# Tuning a nanobody against a DNA cytosine methyltransferase

The target is a DNA cytosine methyltransferase from Bacillota, possibly a single domain of it: MEQIRITKEMRYADGKDGKANDLIRPRFFVWENVPGAFSSQNGEDFKAVLEESIRIADHTVSVPRPAGGVWKSAGCILGREFSLAWRVLDAQYWGVAQRRKRIFLVADFGGHTAPKILFEQDRLLGNT

The starting nanobody is: QVQLVESGGGLVQPGGSLRLSCAASGFTISDYAMGWFRQDPGKEREFVAALNPGDGFAAYADSVKGRFTISRDNAKNTLYLQMNNPKPEDTAVYYCARLESIGGLILIGGPNYWGQGTQVTVSS

Computed backbone of the complex, before any changes:
């Protein structure tokens, strides 16, 4: 929550002079955590991350709880000049006990590039 | 009951065009965010395009922007994906989806309704 608050404060300060939205900085936010964040407090912890991130761009938004109480391991939220994406990525090491799954979340407060950052990297990396 | 039925898939040559359709029943298509997704075997489903309800915006994956167009016909309760200049990497099963909409935003990752998919194959 502290990094989201700092990002919000920085964007408010930078936007006071009436800049176009895609010129207000910082434009991006990156958050990472363990997959347990999806189910923590019956899904309310990840909901709060989504809401606070989106509310940097649109203060009026409320995010509903997921059906069944469990967030999917990948997803995307799109607005007119906003995108947010998340996915679980495996950091593979030798042996199963050394694998570490992490949630990565990217918000783009000025455009629709967040899903490209998180999903289209696999396609680019898969090109030989 | 909510149903989404995709059609219009098939074989297309690079540089040609193909239009996918998604007939919706059980709801009014203009009241919901709608999207197109695609999936190669063994890979995760990939976002292609989404259309906000009402006078809403359209959003596209960078890989299809400028080539694909999402649209709807409210009178026919049908969503479309116009695929111009398709490339071999556009080969996939294409799915239509009804998505959640929150204050003018489109949420993907909650409960969604999906069609059964239609295969598009772009010859190399």

The site centers on a target strand running from A74 to L78. In the starting model, the nanobody's CDR3 loop lies along it, with I106 and I108 forming backbone hydrogen bonds to target L78 and C76. Binder L105 rests in a hydrophobic patch of target I54, V61, I77 and L78, while F57, in CDR2, covers target L78, G79 and R80.

All structures and outcomes here are computed rather than measured. Numbering is sequential along each chain and follows no antibody scheme. Substitutions are always in the nanobody, and each mutant is built on and compared with the working design, the best so far.

## 1. A59E + L105T + I108L

Q: Is A59E + L105T + I108L an upgrade?

A: No, it is predicted to be a large downgrade. A59, in CDR2, only grazes target L78 and H112, and glutamate adds bulk and charge there. Threonine puts a smaller, polar group at the hydrophobic patch, and leucine reshapes the side chain against target C76. The mutant has no reliable pose, and any of the three could be responsible.

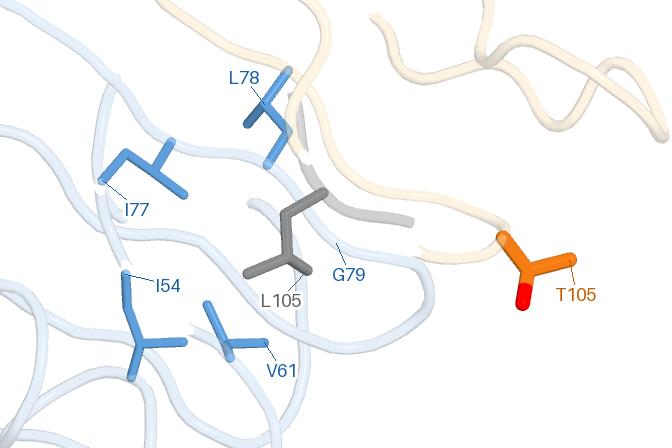
L105T is overlaid on the earlier pose near target I54, V61, I77 and L78, with the old side chain gray, the new one orange and target residues blue. Each close-up shows one of several predicted models, with close polar atoms joined by dashes; the discussion ignores those that don't recur across predictions.

## 2. F57I

Q: Would ordering F57I give me a better binder than I have now?

A: No, a much worse one is expected. Isoleucine is still hydrophobic, but it lacks the flat ring that lies across target L78, G79 and R80. Its own contacts are uncertain, though the result suggests that greasiness alone is not enough here.

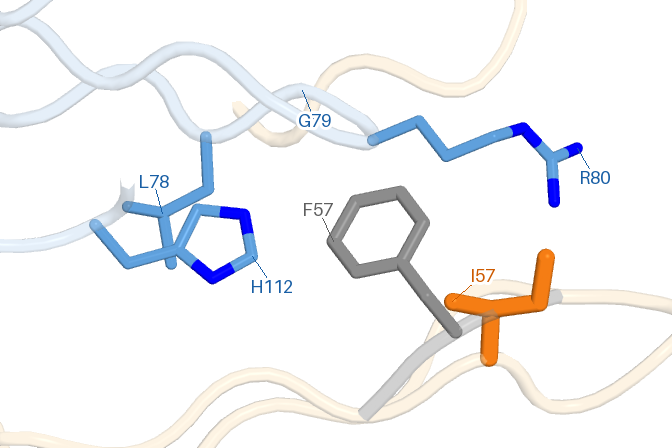
F57I is shown beside target L78, G79, R80 and H112.

## 3. L105V + G109T

Q: Is L105V + G109T worse at binding than the working design?

A: Yes, it is predicted to be worse. Valine shortens the side chain in the hydrophobic patch, while threonine replaces a flexible CDR3 glycine that skims target K72, A74 and G75. No dependable pose emerges, and this mutant alone cannot separate the two effects.

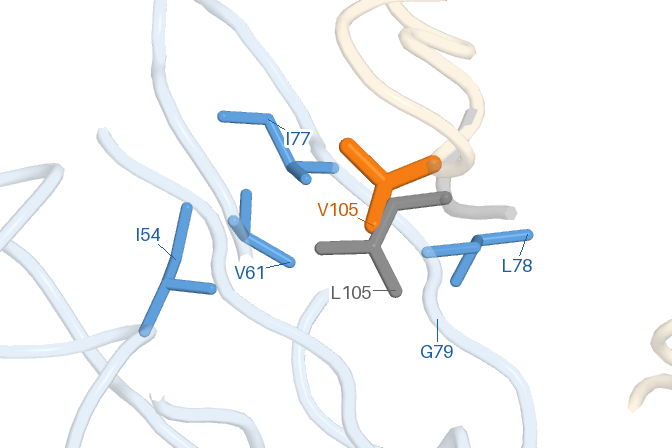
L105V is shown with target I54, V61, I77 and L78.

## 4. F57D + I106E

Q: Up, down or flat: where does binding go after F57D + I106E?

A: Far down, in the prediction. Aspartate replaces the ring over target L78 to R80, and glutamate puts a charge where CDR3 pairs with the backbone of target L78. Burying acids against that leucine is probably costly, even with target R80 nearby, but the new contacts are unresolved.

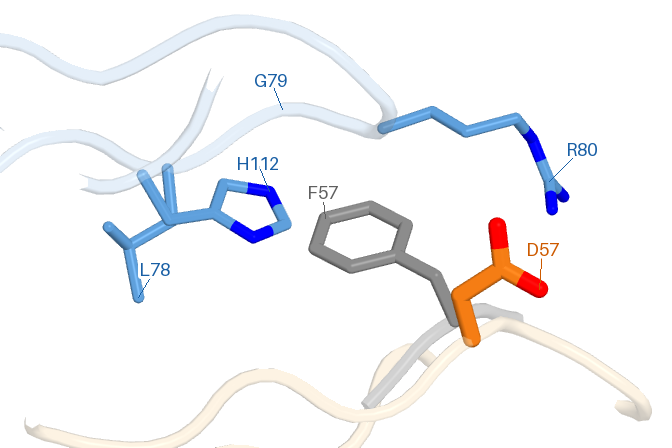
F57D is overlaid on the earlier pose beside target L78, G79 and R80.

## 5. E100Q + L105R + I108P

Q: Does E100Q + L105R + I108P count as an upgrade?

A: No, it is a severe computed downgrade. Binder E100 has no stable target contact to lose, but arginine brings charge to the hydrophobic patch. Proline has no backbone NH, so it could disrupt pairing with target C76. Both are plausible causes, with no trustworthy pose to check them against.

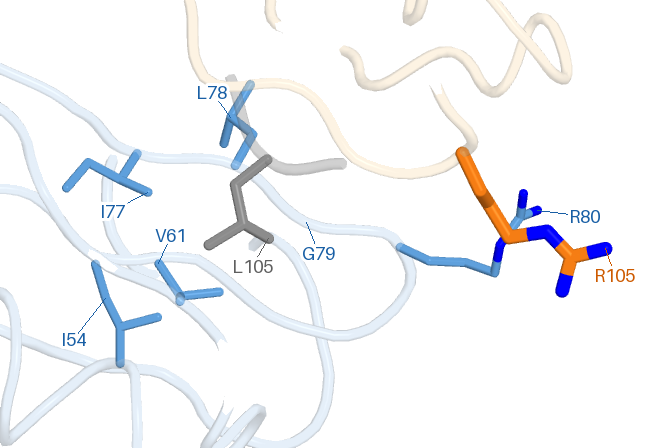
L105R is overlaid on the earlier pose among target I54, V61, I77 and L78.

## 6. L105V

Q: Would ordering L105V by itself get me a better binder?

A: No, the prediction is a worse binder. The shorter side chain therefore hurts even without G109T. The complex cannot be placed confidently, but valine probably falls short of the surface that leucine reaches on target I54, V61, I77 and L78.

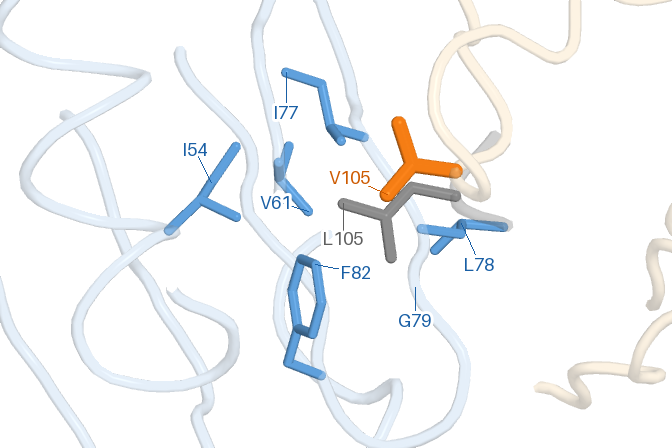
L105V is shown against target I54, V61, I77, L78 and F82.

## 7. D55Y + I108S

Q: Does D55Y + I108S bind worse than the working design?

A: Yes, far worse in the model. Tyrosine removes a CDR2 negative charge at the fringe of target R80, and serine gives up the hydrophobic bulk that rests on target C76. Either loss could matter, and the mutant's pose is too uncertain to say which.

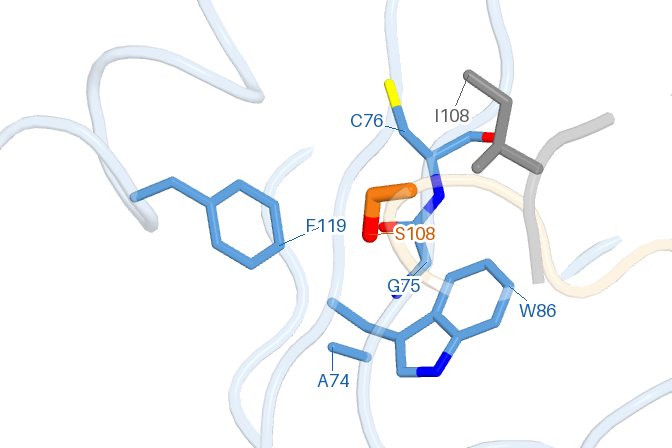
I108S is overlaid on the earlier pose near target G75, C76, W86 and F119.

## 8. F57W + G110P

Q: Is binding up, down or flat after F57W + G110P?

A: Predicted binding is up, and this becomes the working design. Tryptophan covers target L78, G79 and R80 as phenylalanine does, and CDR3 position 110 still only brushes target K72. Elsewhere, binder D55 gains a salt bridge to target R80, while binder I102 and L107 ease away from target P64 and I77, respectively.

A second aromatic residue evidently fits at 57, and proline may stiffen CDR3 in a useful shape. Since they arrive together, neither can claim the gain.

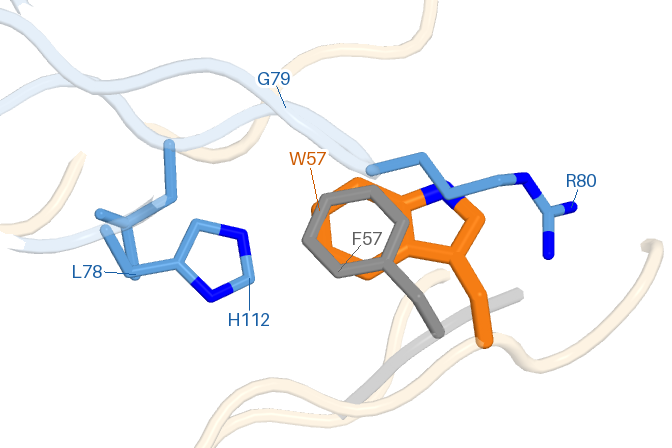
F57W is shown with target L78, G79, R80 and H112.

## 9. N52S + G56K + W57F

Q: Is N52S + G56K + W57F an upgrade?

A: Yes, a predicted upgrade, and all three CDR2 substitutions carry forward. Position 52 makes no lasting target contact before or after, and the restored phenylalanine covers the same residues as tryptophan. K56 adds a backbone hydrogen bond to target R80, where glycine has no steady contact. Meanwhile, binder D55 loses its salt bridge and L105 its packing against target L78.

The new bond involves backbone, so loop shape may matter more than lysine's charge, though no substitution is isolated here.

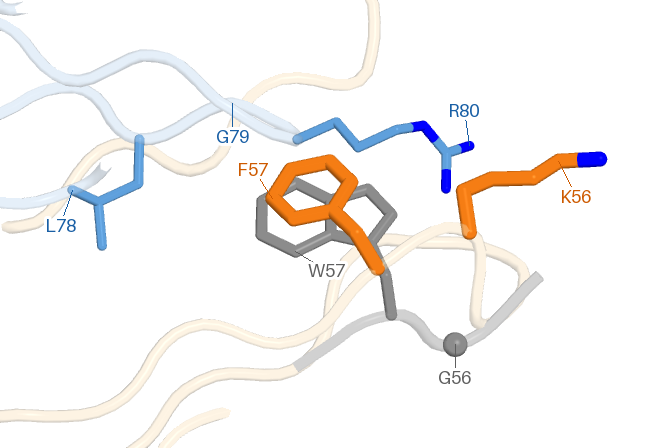
W57F and G56K are shown beside target L78, G79 and R80.

## 10. F57V + P110V

Q: If I order F57V + P110V, do I get a better binder?

A: No, expect a much worse one. V57 keeps target G79 but loses L78 and R80, consistent with a need for a broad ring. V110 grazes target K72 just as proline does, though it may loosen the loop. Binder L105 also loses target F82, and binder I102 regains target P64.

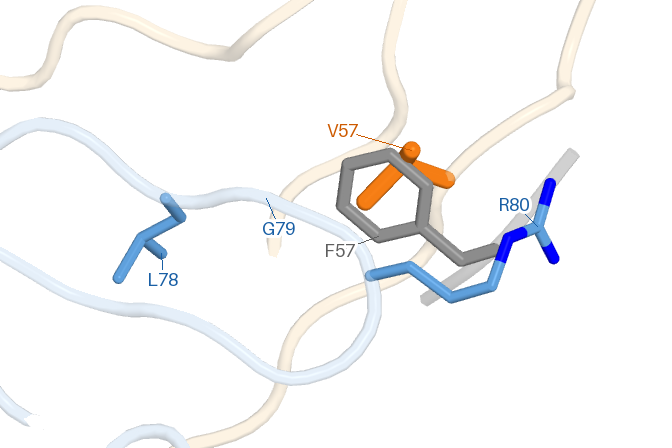
F57V is shown with target L78, G79 and R80.

## 11. P111D

Q: Is the P111D mutant worse at binding than the working design?

A: No, it is predicted to be better, and it becomes the working design. P111, in CDR3, has no consistent target contact by this stage, whereas aspartate just reaches target K72. Attraction between the opposite charges may help, although no salt bridge appears.

In the framework, binder F47 gains packing on target P115, and binder E46 settles against target E120 despite their like charges. The benefit may thus be partly indirect.

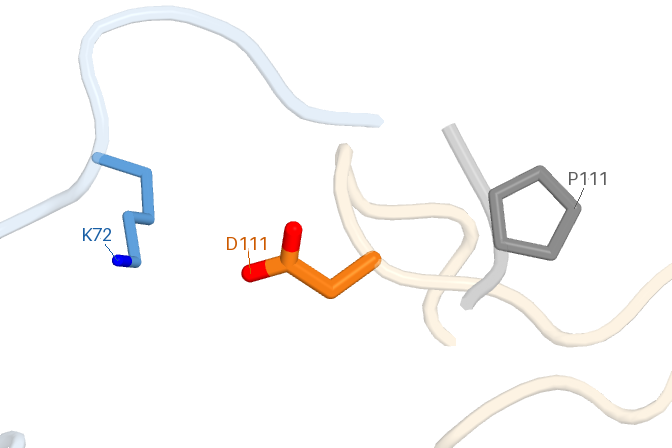
P111D is shown near target K72, with the old binder overlaid on the new pose.

## 12. F57Q + L107M

Q: Up, down or flat: what does F57Q + L107M do to binding?

A: Modelled binding goes sharply down. Glutamine trades the ring's packing for a hydrogen bond to the backbone of target R80. In CDR3, methionine leans on target W86, which L107 only skims. Binder E44 picks up target R123, but the framework packing on target E120 and P115 disappears. Given mutant 2, the missing ring is the likeliest cause.

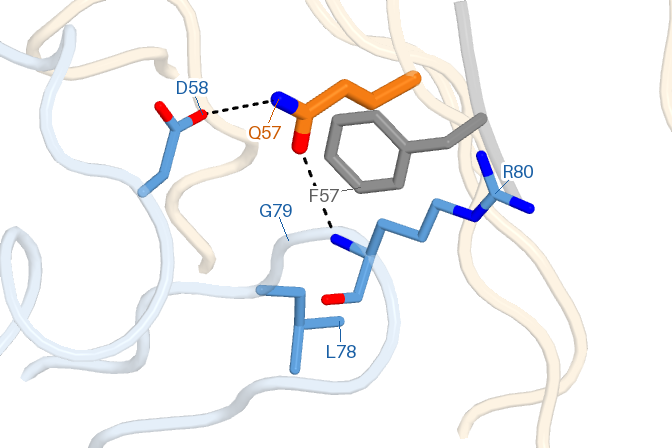
F57Q is shown among target D58, L78, G79 and R80.

## 13. G103I + L105I

Q: Is G103I + L105I an upgrade on the working design?

A: No, it is a large predicted downgrade. Binder G103 lightly touches the target loop at V61, S62 and P64, while isoleucine finds no steady contact. I105 keeps target V61, I77 and F82 but loses I54, perhaps because it branches close to the backbone, like valine and threonine.

Binder F47 and Y60 lose backbone hydrogen bonds to target E120 and H112, and I102 loses target V63. A salt bridge from binder E44 to target R87 and extra packing by binder L107 do not make up the difference.

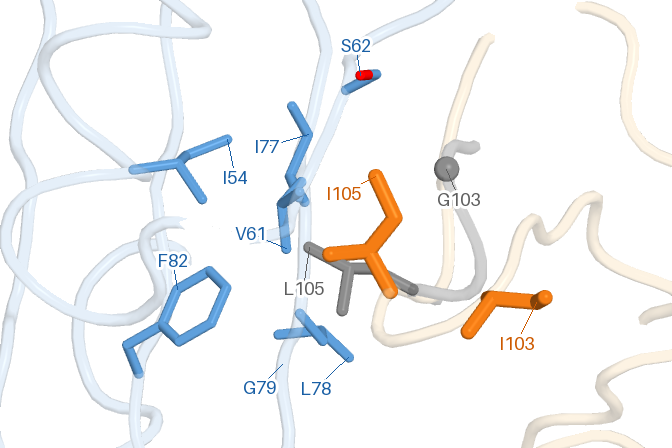
L105I and G103I are shown with target I54, V61, S62, I77 and F82.

## 14. G103F + I108L

Q: Would ordering G103F + I108L give me a better binder?

A: No, a worse binder is predicted. F103 lies against target T60, V61 and S62, and L108 preserves isoleucine's backbone bond to target C76 and its packing on C76 and L78. However, binder F47 and Y60 again lose their hydrogen bonds, and F47 leaves target P115. Bulk at 103 may shift the nanobody, but I108L could also contribute.

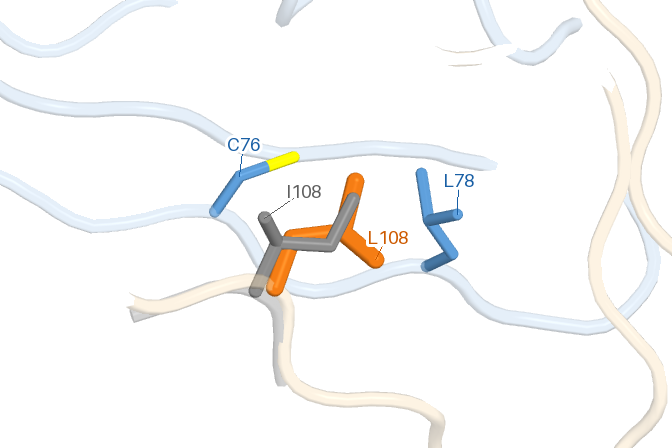
I108L is shown against target C76 and L78.

## 15. G103A + I108M

Q: Is G103A + I108M worse at binding than the working design?

A: No, it is predicted to be about equivalent, so the working design stays. Alanine brushes the same target loop residues as glycine. M108 keeps the strand contacts and also reaches target P115, while binder Y60 loses its bond to target H112. The substitutions may both be neutral, or their effects may cancel.

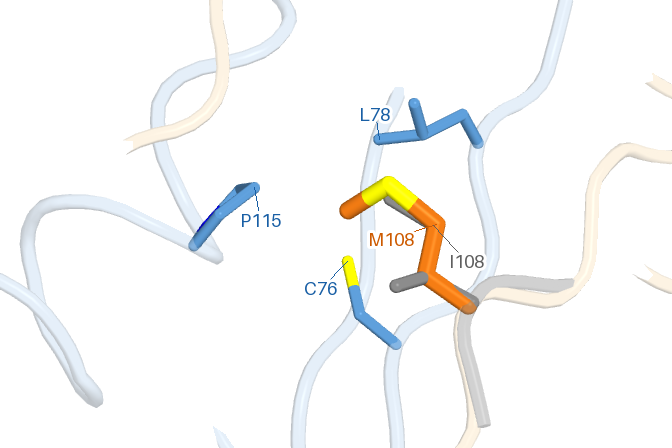
I108M is shown with target C76, L78 and P115.

## The final design

The best design is mutant 11, which carries N52S + G56K + G110P + P111D relative to the start. It is predicted to bind far better than the starting nanobody, with a confidently modelled interface.

Its sequence is: QVQLVESGGGLVQPGGSLRLSCAASGFTISDYAMGWFRQDPGKEREFVAALSPGDKFAAYADSVKGRFTISRDNAKNTLYLQMNNPKPEDTAVYYCARLESIGGLILIGPDNYWGQGTQVTVSS

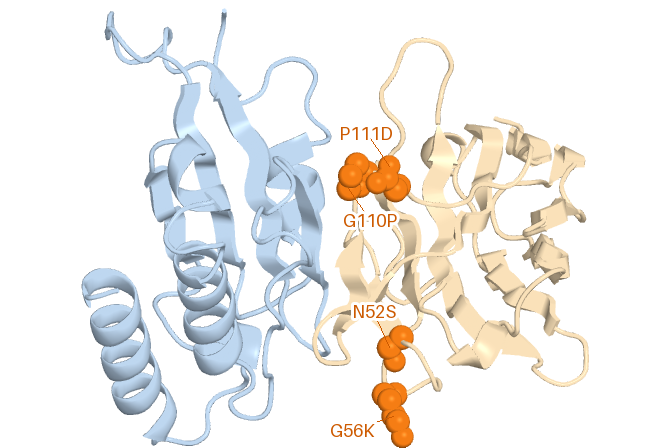
The final complex is shown with the target pale blue, the binder pale orange and the side chains that differ from the start as orange spheres.

## What this target wants

The predictions favor a CDR3 that pairs with the target strand through the backbones of I106 and I108 and surrounds it with hydrophobic side chains. Binder I102 covers target V63, P64, W71 and I77, and L105 meets target I54, V61, I77 and F82. Leucine is the favored residue at 105, while 108 appears to accept methionine as well as isoleucine. In CDR2, position 57 wants an aromatic ring over target L78, G79 and R80. Binder F47, A59 and Y60 extend the interface toward target H112, P115 and E120.

The retained substitutions lie around this core. Aspartate at 111, near target K72, is favored on its own, while S52, K56 and P110 are supported only in combinations.

The predictions argue against non-aromatic residues at 57 and against shortening 105. With less certainty, since the evidence comes from combined substitutions, they also disfavor polar or charged residues at 105, 106 and 108, proline at 108, and bulky side chains at 103.